Researcher: A tryptophan on a helix of this methyltransferase faces our 64-residue minibinder, in a site that mixes hydrophobic patches with lysines and arginines.

The target sequence is: MKPVLDTTAGSRMFHFDKENELVLFGDIRSEQHVLCDGRALSITPDVILDFRNLPFATESFKVVIFDPPHLIRVGANAWMGKKYGRLSPTWRDDLAAGFAECFRVLDDYGVLIFKWNETQIPVSEVLELTPYAPLVGHRSGKTARTHWITFLKVAGDE

The starting binder is: QWFDDQMNSPKVKKLRKKYEKDAKKDAKEVSKEEGYSEKELKKLMKEYDDLIELDLEEYVLYEN

A model of the two together, with the target as the first chain:
């Protein structure tokens, strides 16, 4: 089993090696788009999966990446909807299930890397959806609204 | 300096203009579907402006 699972790979934008053999790239989508600027958006996961119900055994990965959709107010056909995805009205339940599955498939002392942009939904509302406490974090972007939050899975805490 | 120069480059300025046009169209469609007031539409357009800048920053940093 590859040691790293990306549950929301998308175009693999932030992976420095987009063909990294250590990473299993997952996404619910397998799609090709041409954005309004002519750029190709290629979503080509190794495995099609739903982060709410991951097709892996408990404690299978050392690192899990979780960068779910963060927009609730966007048209599905807009470039933003194509690139970042769109949350459903049940997003609280969906994200809670996503967190639970990400932690379930992590090894003890495994690392969850969580990315969230709080332009439409504050990160504080999303962090309430998991009982695990964040370990470290950083904000990025000119407006500092993108959060990179790292969790450490502690053995026996569920 | 380099990041600021790239964000003001002719290529990024062209991308921003295309994204602003698409985002304006989308904001109006969403506003109509959801029955937004003018204040709510202005808020959505501000959110979209911030998201356009986010995409351009990611493009410059990761895809350029």
């Amino acid at each position: 089993m590859k040691p790293v699972l990306d549950t929301t790979a998308g175009s693999r934008m932030f992976h420095f090696d987009k063909e990294n053999e250590l990473v299993l790239f997952g996404d619910i989508r397998s799609e090709q788009h041409v954005l309004c600027d002519g750029r190709a958006l290629s979503i080509t996961p190794d495995v099609i999966l739903d982060f709410r119900n991951l097709p892996f055994a408990t404690e299978s990965f050392k690192v899990v990446i979780f960068d779910p959709p963060h927009l609730i107010r966007v048209g599905a056909n807009a470039w933003m909807g194509k690139k970042y995805g769109r949350l459903s009205p049940t997003w609280r339940d969906d994200l809670a299930a996503g967190f639970a599955e990400c932690f379930r498939v992590l090894d003890d002392y495994g690392v969850l890397i969580f990315k969230w942009n709080e332009t439409q939904i504050p990160v504080s509302e999303v962090l309430e959806l998991t009982p695990y406490a964040p370990l470290v974090g950083h904000r990025s972007g000119k407006t500092a609204r993108t959060h990179w939050i790292t969790f450490l899975k502690v053995a026996g805490d569920e | 300096q380099w990041f600021d120069d790239q964000m003001n480059s002719p290529k990024v300025k062209k991308l921003r203009k295309k994204y602003e046009k698409d985002a304006k169209k989308d904001a109006k469609e969403v506003s109509k579907e959801e029955g937004y007031s003018e204040k709510e539409l202005k808020k959505l357009m501000k959110e979209y402006d911030d998201l356009i800048e986010l995409d351009l920053e990611e493009y410059v940093l990761y895809e350029n």

How is each change judged?

Modeller: Against the incumbent, the best design so far. Every structure and every effect on binding comes from a model's prediction of the interface, not from measurement.

Researcher: The first trial is D26->Q, in the binder's second helix. The aspartate hydrogen-bonds to the backbone of target G75 and rests against A78. What happens?

Modeller: Computed binding stays about level. Glutamine keeps the A78 contact but loses the hydrogen bond, which suggests that bond contributes little.

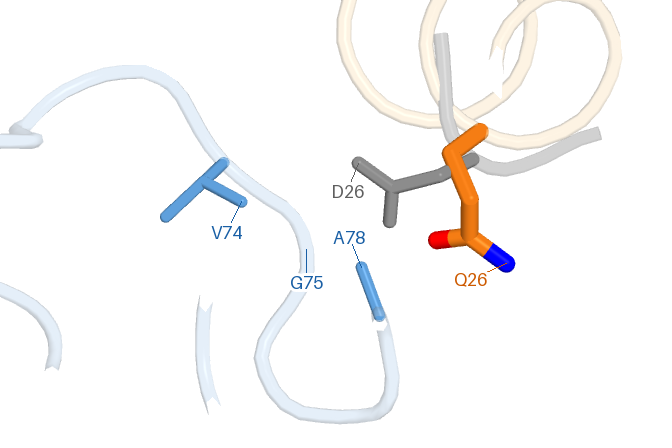
D26->Q beside target V74, G75 and A78, with the old side chain gray, the new one orange and target residues blue. Here and below, any dashes link polar atoms that lie close in one sampled model; the text counts only contacts that most of the models share.

Researcher: In the binder's third helix, Y62 lies against target M13 and F14. What about Y62->F?

Modeller: The model finds it about as likely to bind. Phenylalanine touches the same residues, so the hydroxyl appears dispensable.

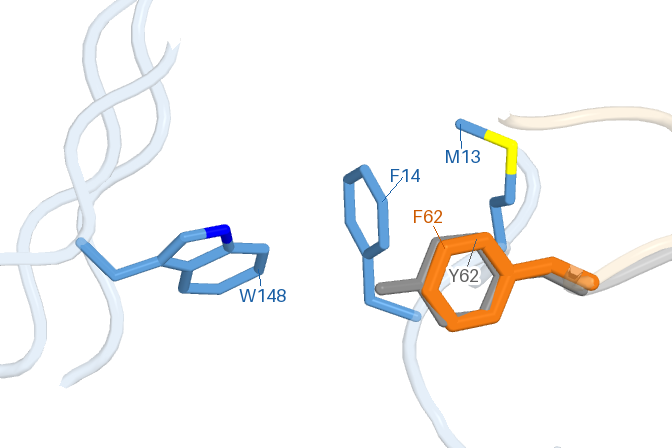
Y62->F near target M13, F14 and W148.

Researcher: E57->G removes a third-helix side chain that touches target G141 and K142 and hydrogen-bonds to the K142 backbone.

Modeller: Predicted binding is essentially unchanged. Glycine makes no steady contact with the target, so holding this loop probably matters little.

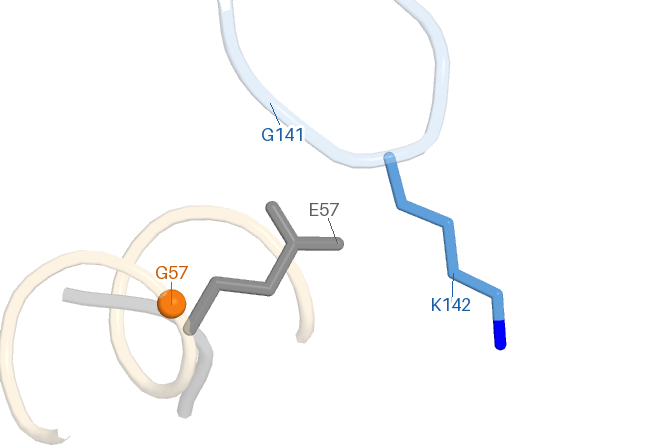
E57->G beside target G141 and K142.

Researcher: And A23->Y, in the second helix, where alanine only grazes target M80?

Modeller: Computed binding holds steady. Tyrosine lies against target W79, that helical tryptophan, and M80, while binder E63 loses touch with target M13. Extra contact here seems to bring no net benefit.

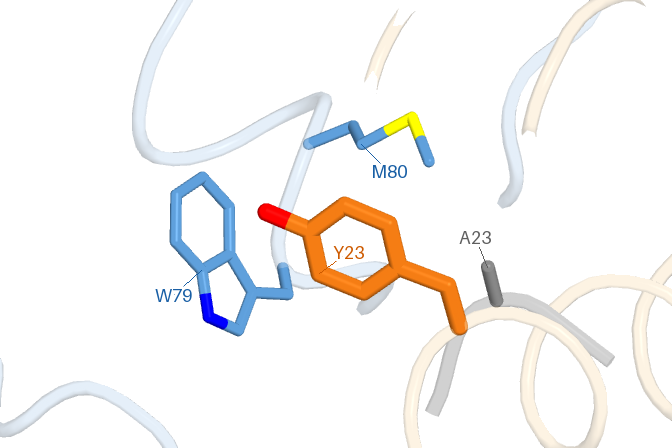
A23->Y beside target W79 and M80.

Researcher: Y59->A takes away a third-helix ring that leans on target R39. Does that register?

Modeller: It is predicted to leave binding much as it was. Alanine hardly reaches R39, suggesting the ring bears little load.

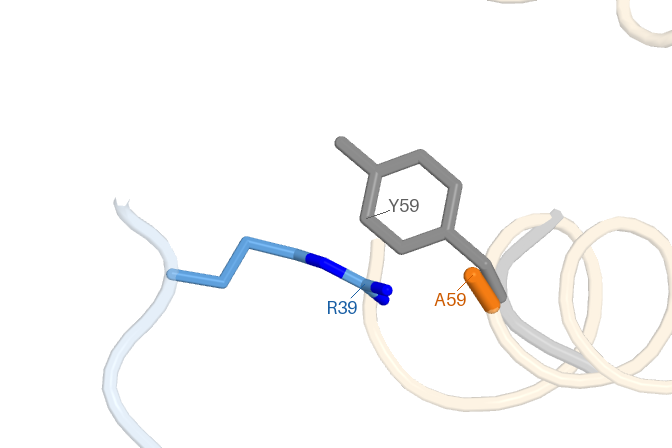
Y59->A beside target R39.

Researcher: Y62->E puts a charge where the ring meets target M13 and F14. What follows?

Modeller: By the model, it is neither more nor less likely to bind. Glutamate keeps M13, loses F14 and forms a salt bridge with target K18. That bridge may offset the losses, which include one between binder E58 and target K115.

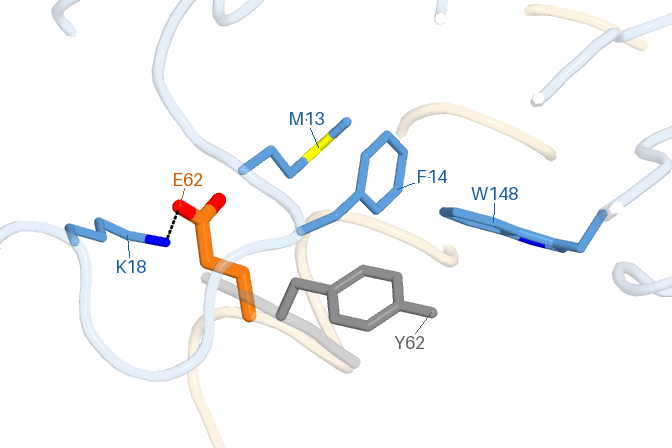
Y62->E among target M13, F14, K18 and W148.

Researcher: Binder E47, in the third helix, forms a salt bridge with target R73, touches T119 and hydrogen-bonds to Q120. What does E47->T do?

Modeller: It is predicted to weaken binding. The model cannot place this binder with confidence, so its contacts are unknown. Threonine, short and neutral, presumably cannot replace glutamate's pairing with the arginine.

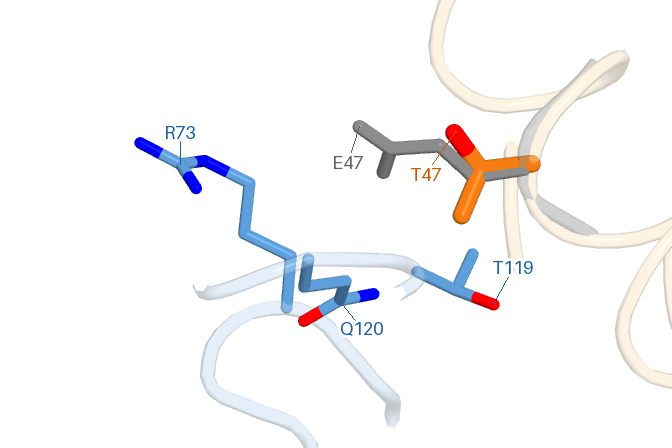
E47->T with target R73, T119 and Q120.

Researcher: And E47->K, replacing that same partner of target R73, T119 and Q120?

Modeller: Computed binding goes down, and again the placement is too uncertain to read. Lysine has length, but would probably bring a positive charge toward the positive R73.

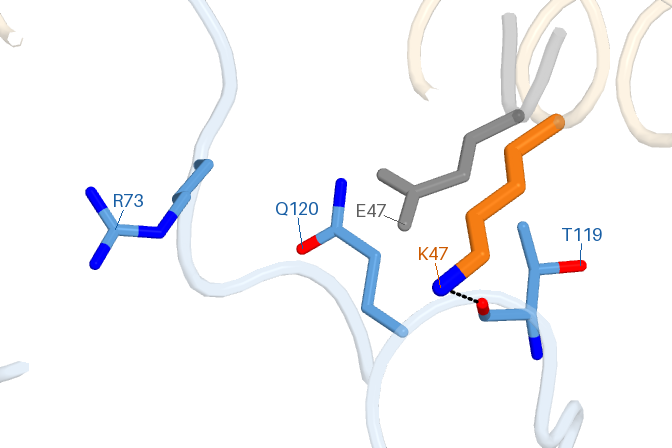
E47->K with target R73, T119 and Q120.

Researcher: L54->S swaps out a third-helix leucine that sits against target Y84 and N117. How does it fare?

Modeller: It is predicted to strengthen binding, and replaces the starting design as the incumbent. Serine only brushes target N117 and T146, while neighbouring binder D55 gains a hydrogen bond to target Y84. Leucine may have been crowding a spot better suited to polar contacts.

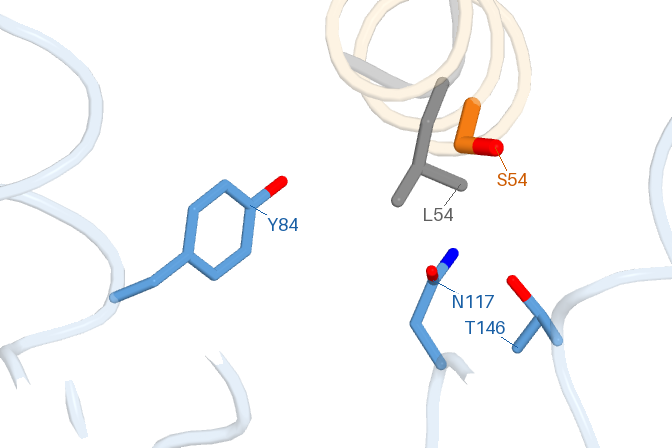
L54->S near target Y84, N117 and T146.

Researcher: With S54 carried forward, what about Y19->L in the second helix? The tyrosine touches target C36 and W79 and hydrogen-bonds to R39.

Modeller: Computed binding goes up, so L19 joins the incumbent. Leucine contacts target D37 and W79, and target R39 gains a contact with binder L15 and a salt bridge with binder D55. The smaller side chain plausibly frees the arginine for those partners.

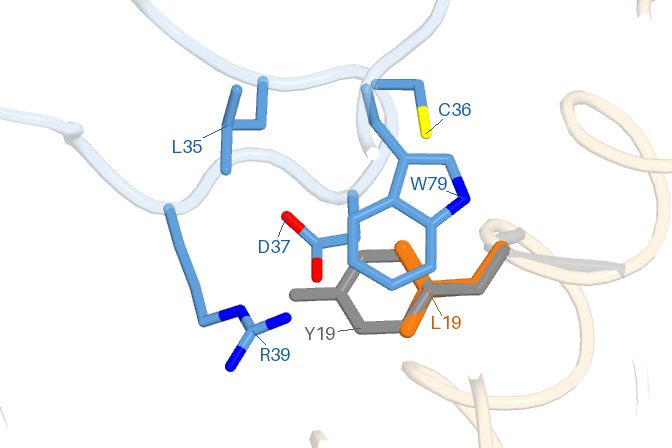
Y19->L among target C36, D37, R39 and W79.

Researcher: Further along that helix, V30 touches target V74. What comes of V30->Y?

Modeller: Predicted binding is about the same, and valine stays. Tyrosine reaches target R73 as well as V74. Elsewhere, binder S54 gains a hydrogen bond to target N117 and binder D22 loses one to the target W79 backbone, so the effects may cancel.

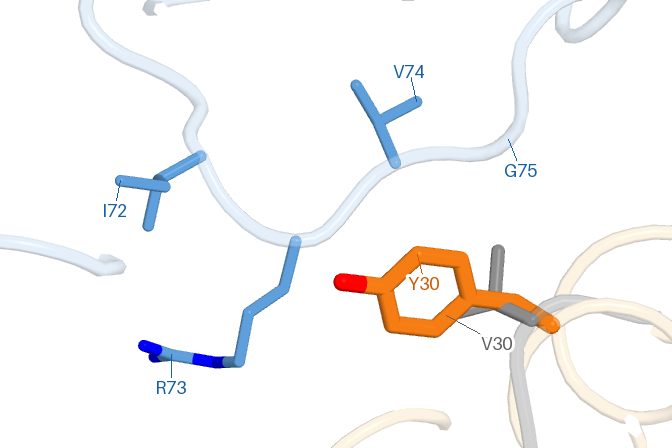
V30->Y beside target R73, V74 and G75.

Researcher: E47->D keeps the charge but shortens the side chain that meets target R73, T119 and Q120.

Modeller: That design is less likely to bind, by the model. Aspartate still touches T119 but loses both the salt bridge and the hydrogen bond. Taken with threonine and lysine, this suggests the position needs negative charge and reach together.

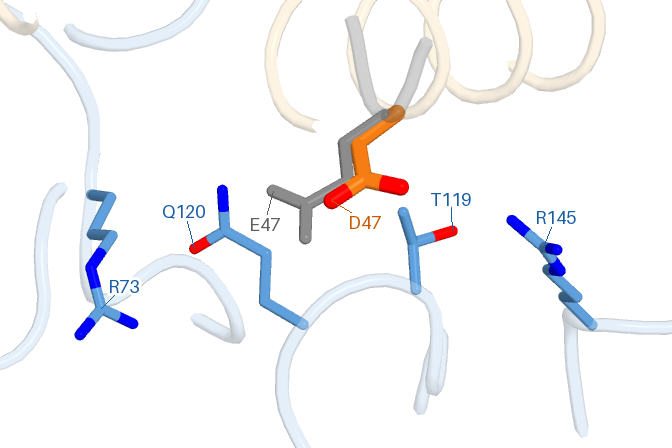
E47->D near target R73, T119, Q120 and R145.

Researcher: Binder D55 forms salt bridges with target R39 and K83, touches W79 and hydrogen-bonds to Y84. What about D55->H?

Modeller: Computed binding hardly moves, so aspartate remains. Histidine gives up the salt bridges but hydrogen-bonds to R39 and Y84 and still touches W79. A largely neutral hydrogen-bonding group can apparently stand in for the acid.

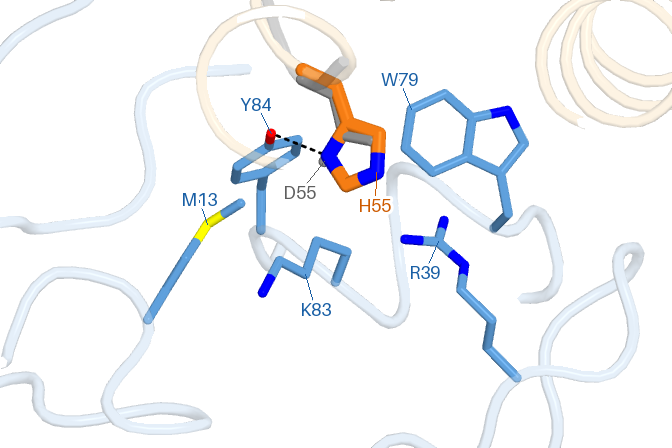
D55->H among target R39, W79, K83 and Y84.

Researcher: In the incumbent, Y62 now rests against target F14 and F16. How does Y62->V compare?

Modeller: The change is predicted to weaken binding. Valine touches the same phenylalanines, so the contacts alone don't explain it. Perhaps it offers neither a ring's broad surface nor the salt bridge glutamate made in the earlier design, and its branching suits a helix poorly.

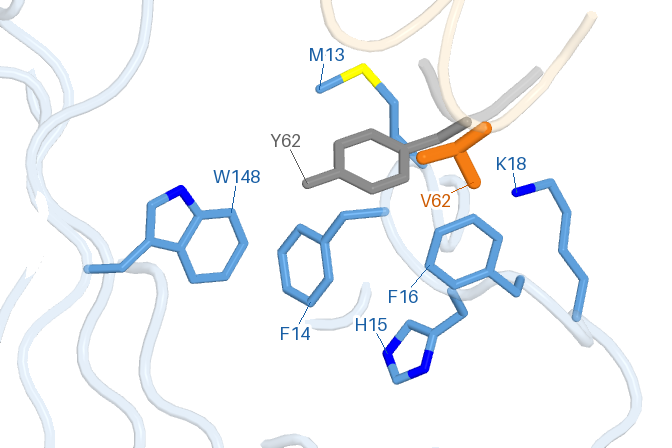
Y62->V near target M13, F14, F16 and K18.

Researcher: Y59->H puts a different ring where tyrosine leans on target R39. Any effect?

Modeller: The design is about as likely to bind, by the model, and the incumbent stands. Histidine hydrogen-bonds to R39. Since alanine was also tolerated, this position looks permissive.

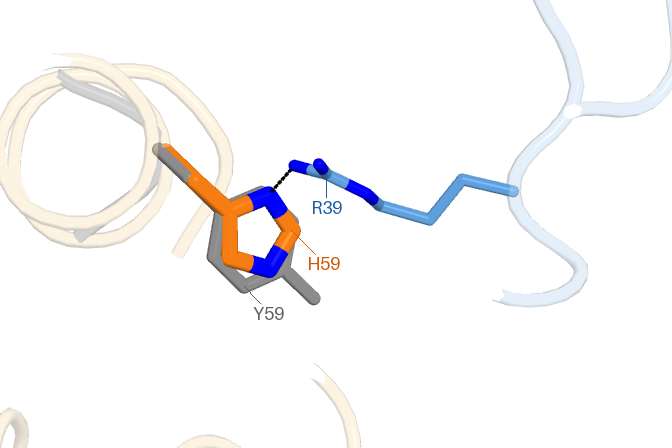
Y59->H beside target R39.

Researcher: What about A23->S? The alanine now lightly touches target W79 and M80.

Modeller: The model makes it more likely to bind, and S23 enters the incumbent. Serine hydrogen-bonds to W79. Tyrosine's bulk made no difference earlier, so the gain probably comes from a small, well-placed hydroxyl.

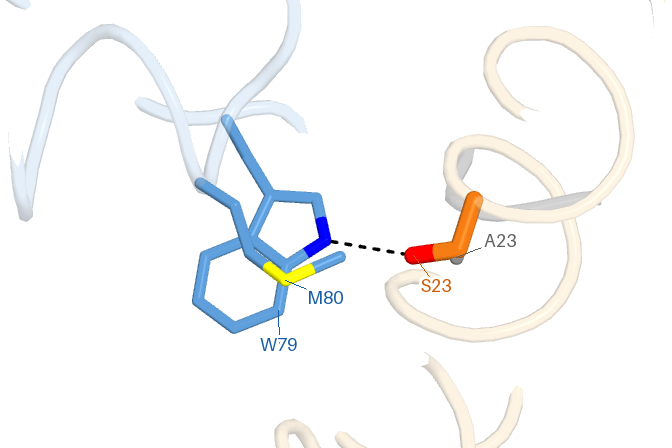
A23->S beside target W79 and M80.

Researcher: And D55->K? The aspartate still bridges to target R39 and K83, lies against W79 and Y84, and hydrogen-bonds to Y84.

Modeller: Computed binding goes down sharply. Lysine touches W79 and K83, but its positive charge sits close to both R39 and K83. Histidine lost the salt bridges without a penalty, so repulsion is the likelier cause.

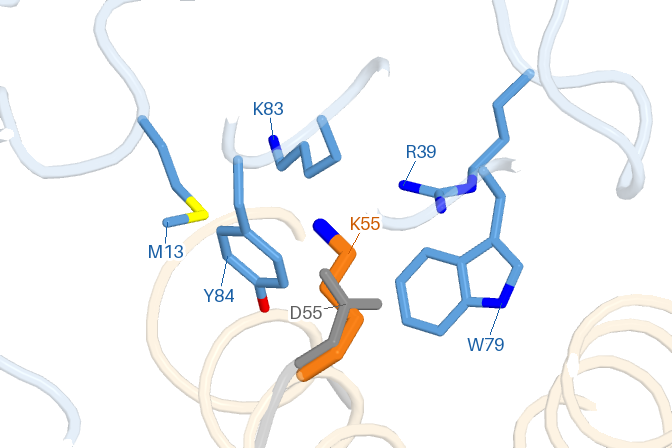
D55->K among target R39, W79, K83 and Y84.

Researcher: Which design comes out best overall?

Modeller: The one carrying L54->S, Y19->L and A23->S. By the model it is far more likely to bind than the start, and its interface is predicted with confidence.

Its sequence is: QWFDDQMNSPKVKKLRKKLEKDSKKDAKEVSKEEGYSEKELKKLMKEYDDLIESDLEEYVLYEN

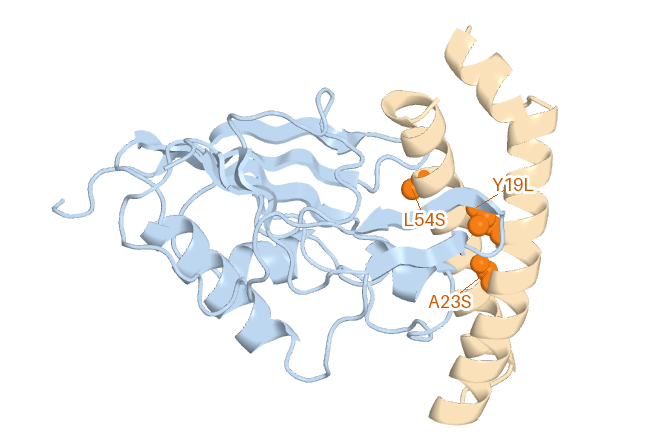
The final complex, with the target pale blue, the binder pale orange and the changed side chains L19, S23 and S54 as orange spheres.

Researcher: So what does this target want from a binder?

Modeller: The predictions favor two helices that surround target W79 and answer the site's positive charges. Binder position 47 wants glutamate, which has the charge and length to pair with target R73. Position 55 wants aspartate or a hydrogen-bonding substitute such as histidine, facing target R39 and Y84. Position 62 suits an aromatic ring against the hydrophobic patch around target F14, though glutamate was tolerated in the starting design.

They also favor modest side chains at close quarters: leucine at binder position 19 and serine at 23 beside target W79, and serine at 54 near target N117. Binder positions 26, 30, 57 and 59 accepted the changes tried. Others, including binder D22, Y48, D50, L51 and E58, contact the target but were never varied, so their importance is untested.

The things to avoid, by these predictions, are a shorter or positive side chain at binder position 47, valine at 62 and, above all, lysine at 55.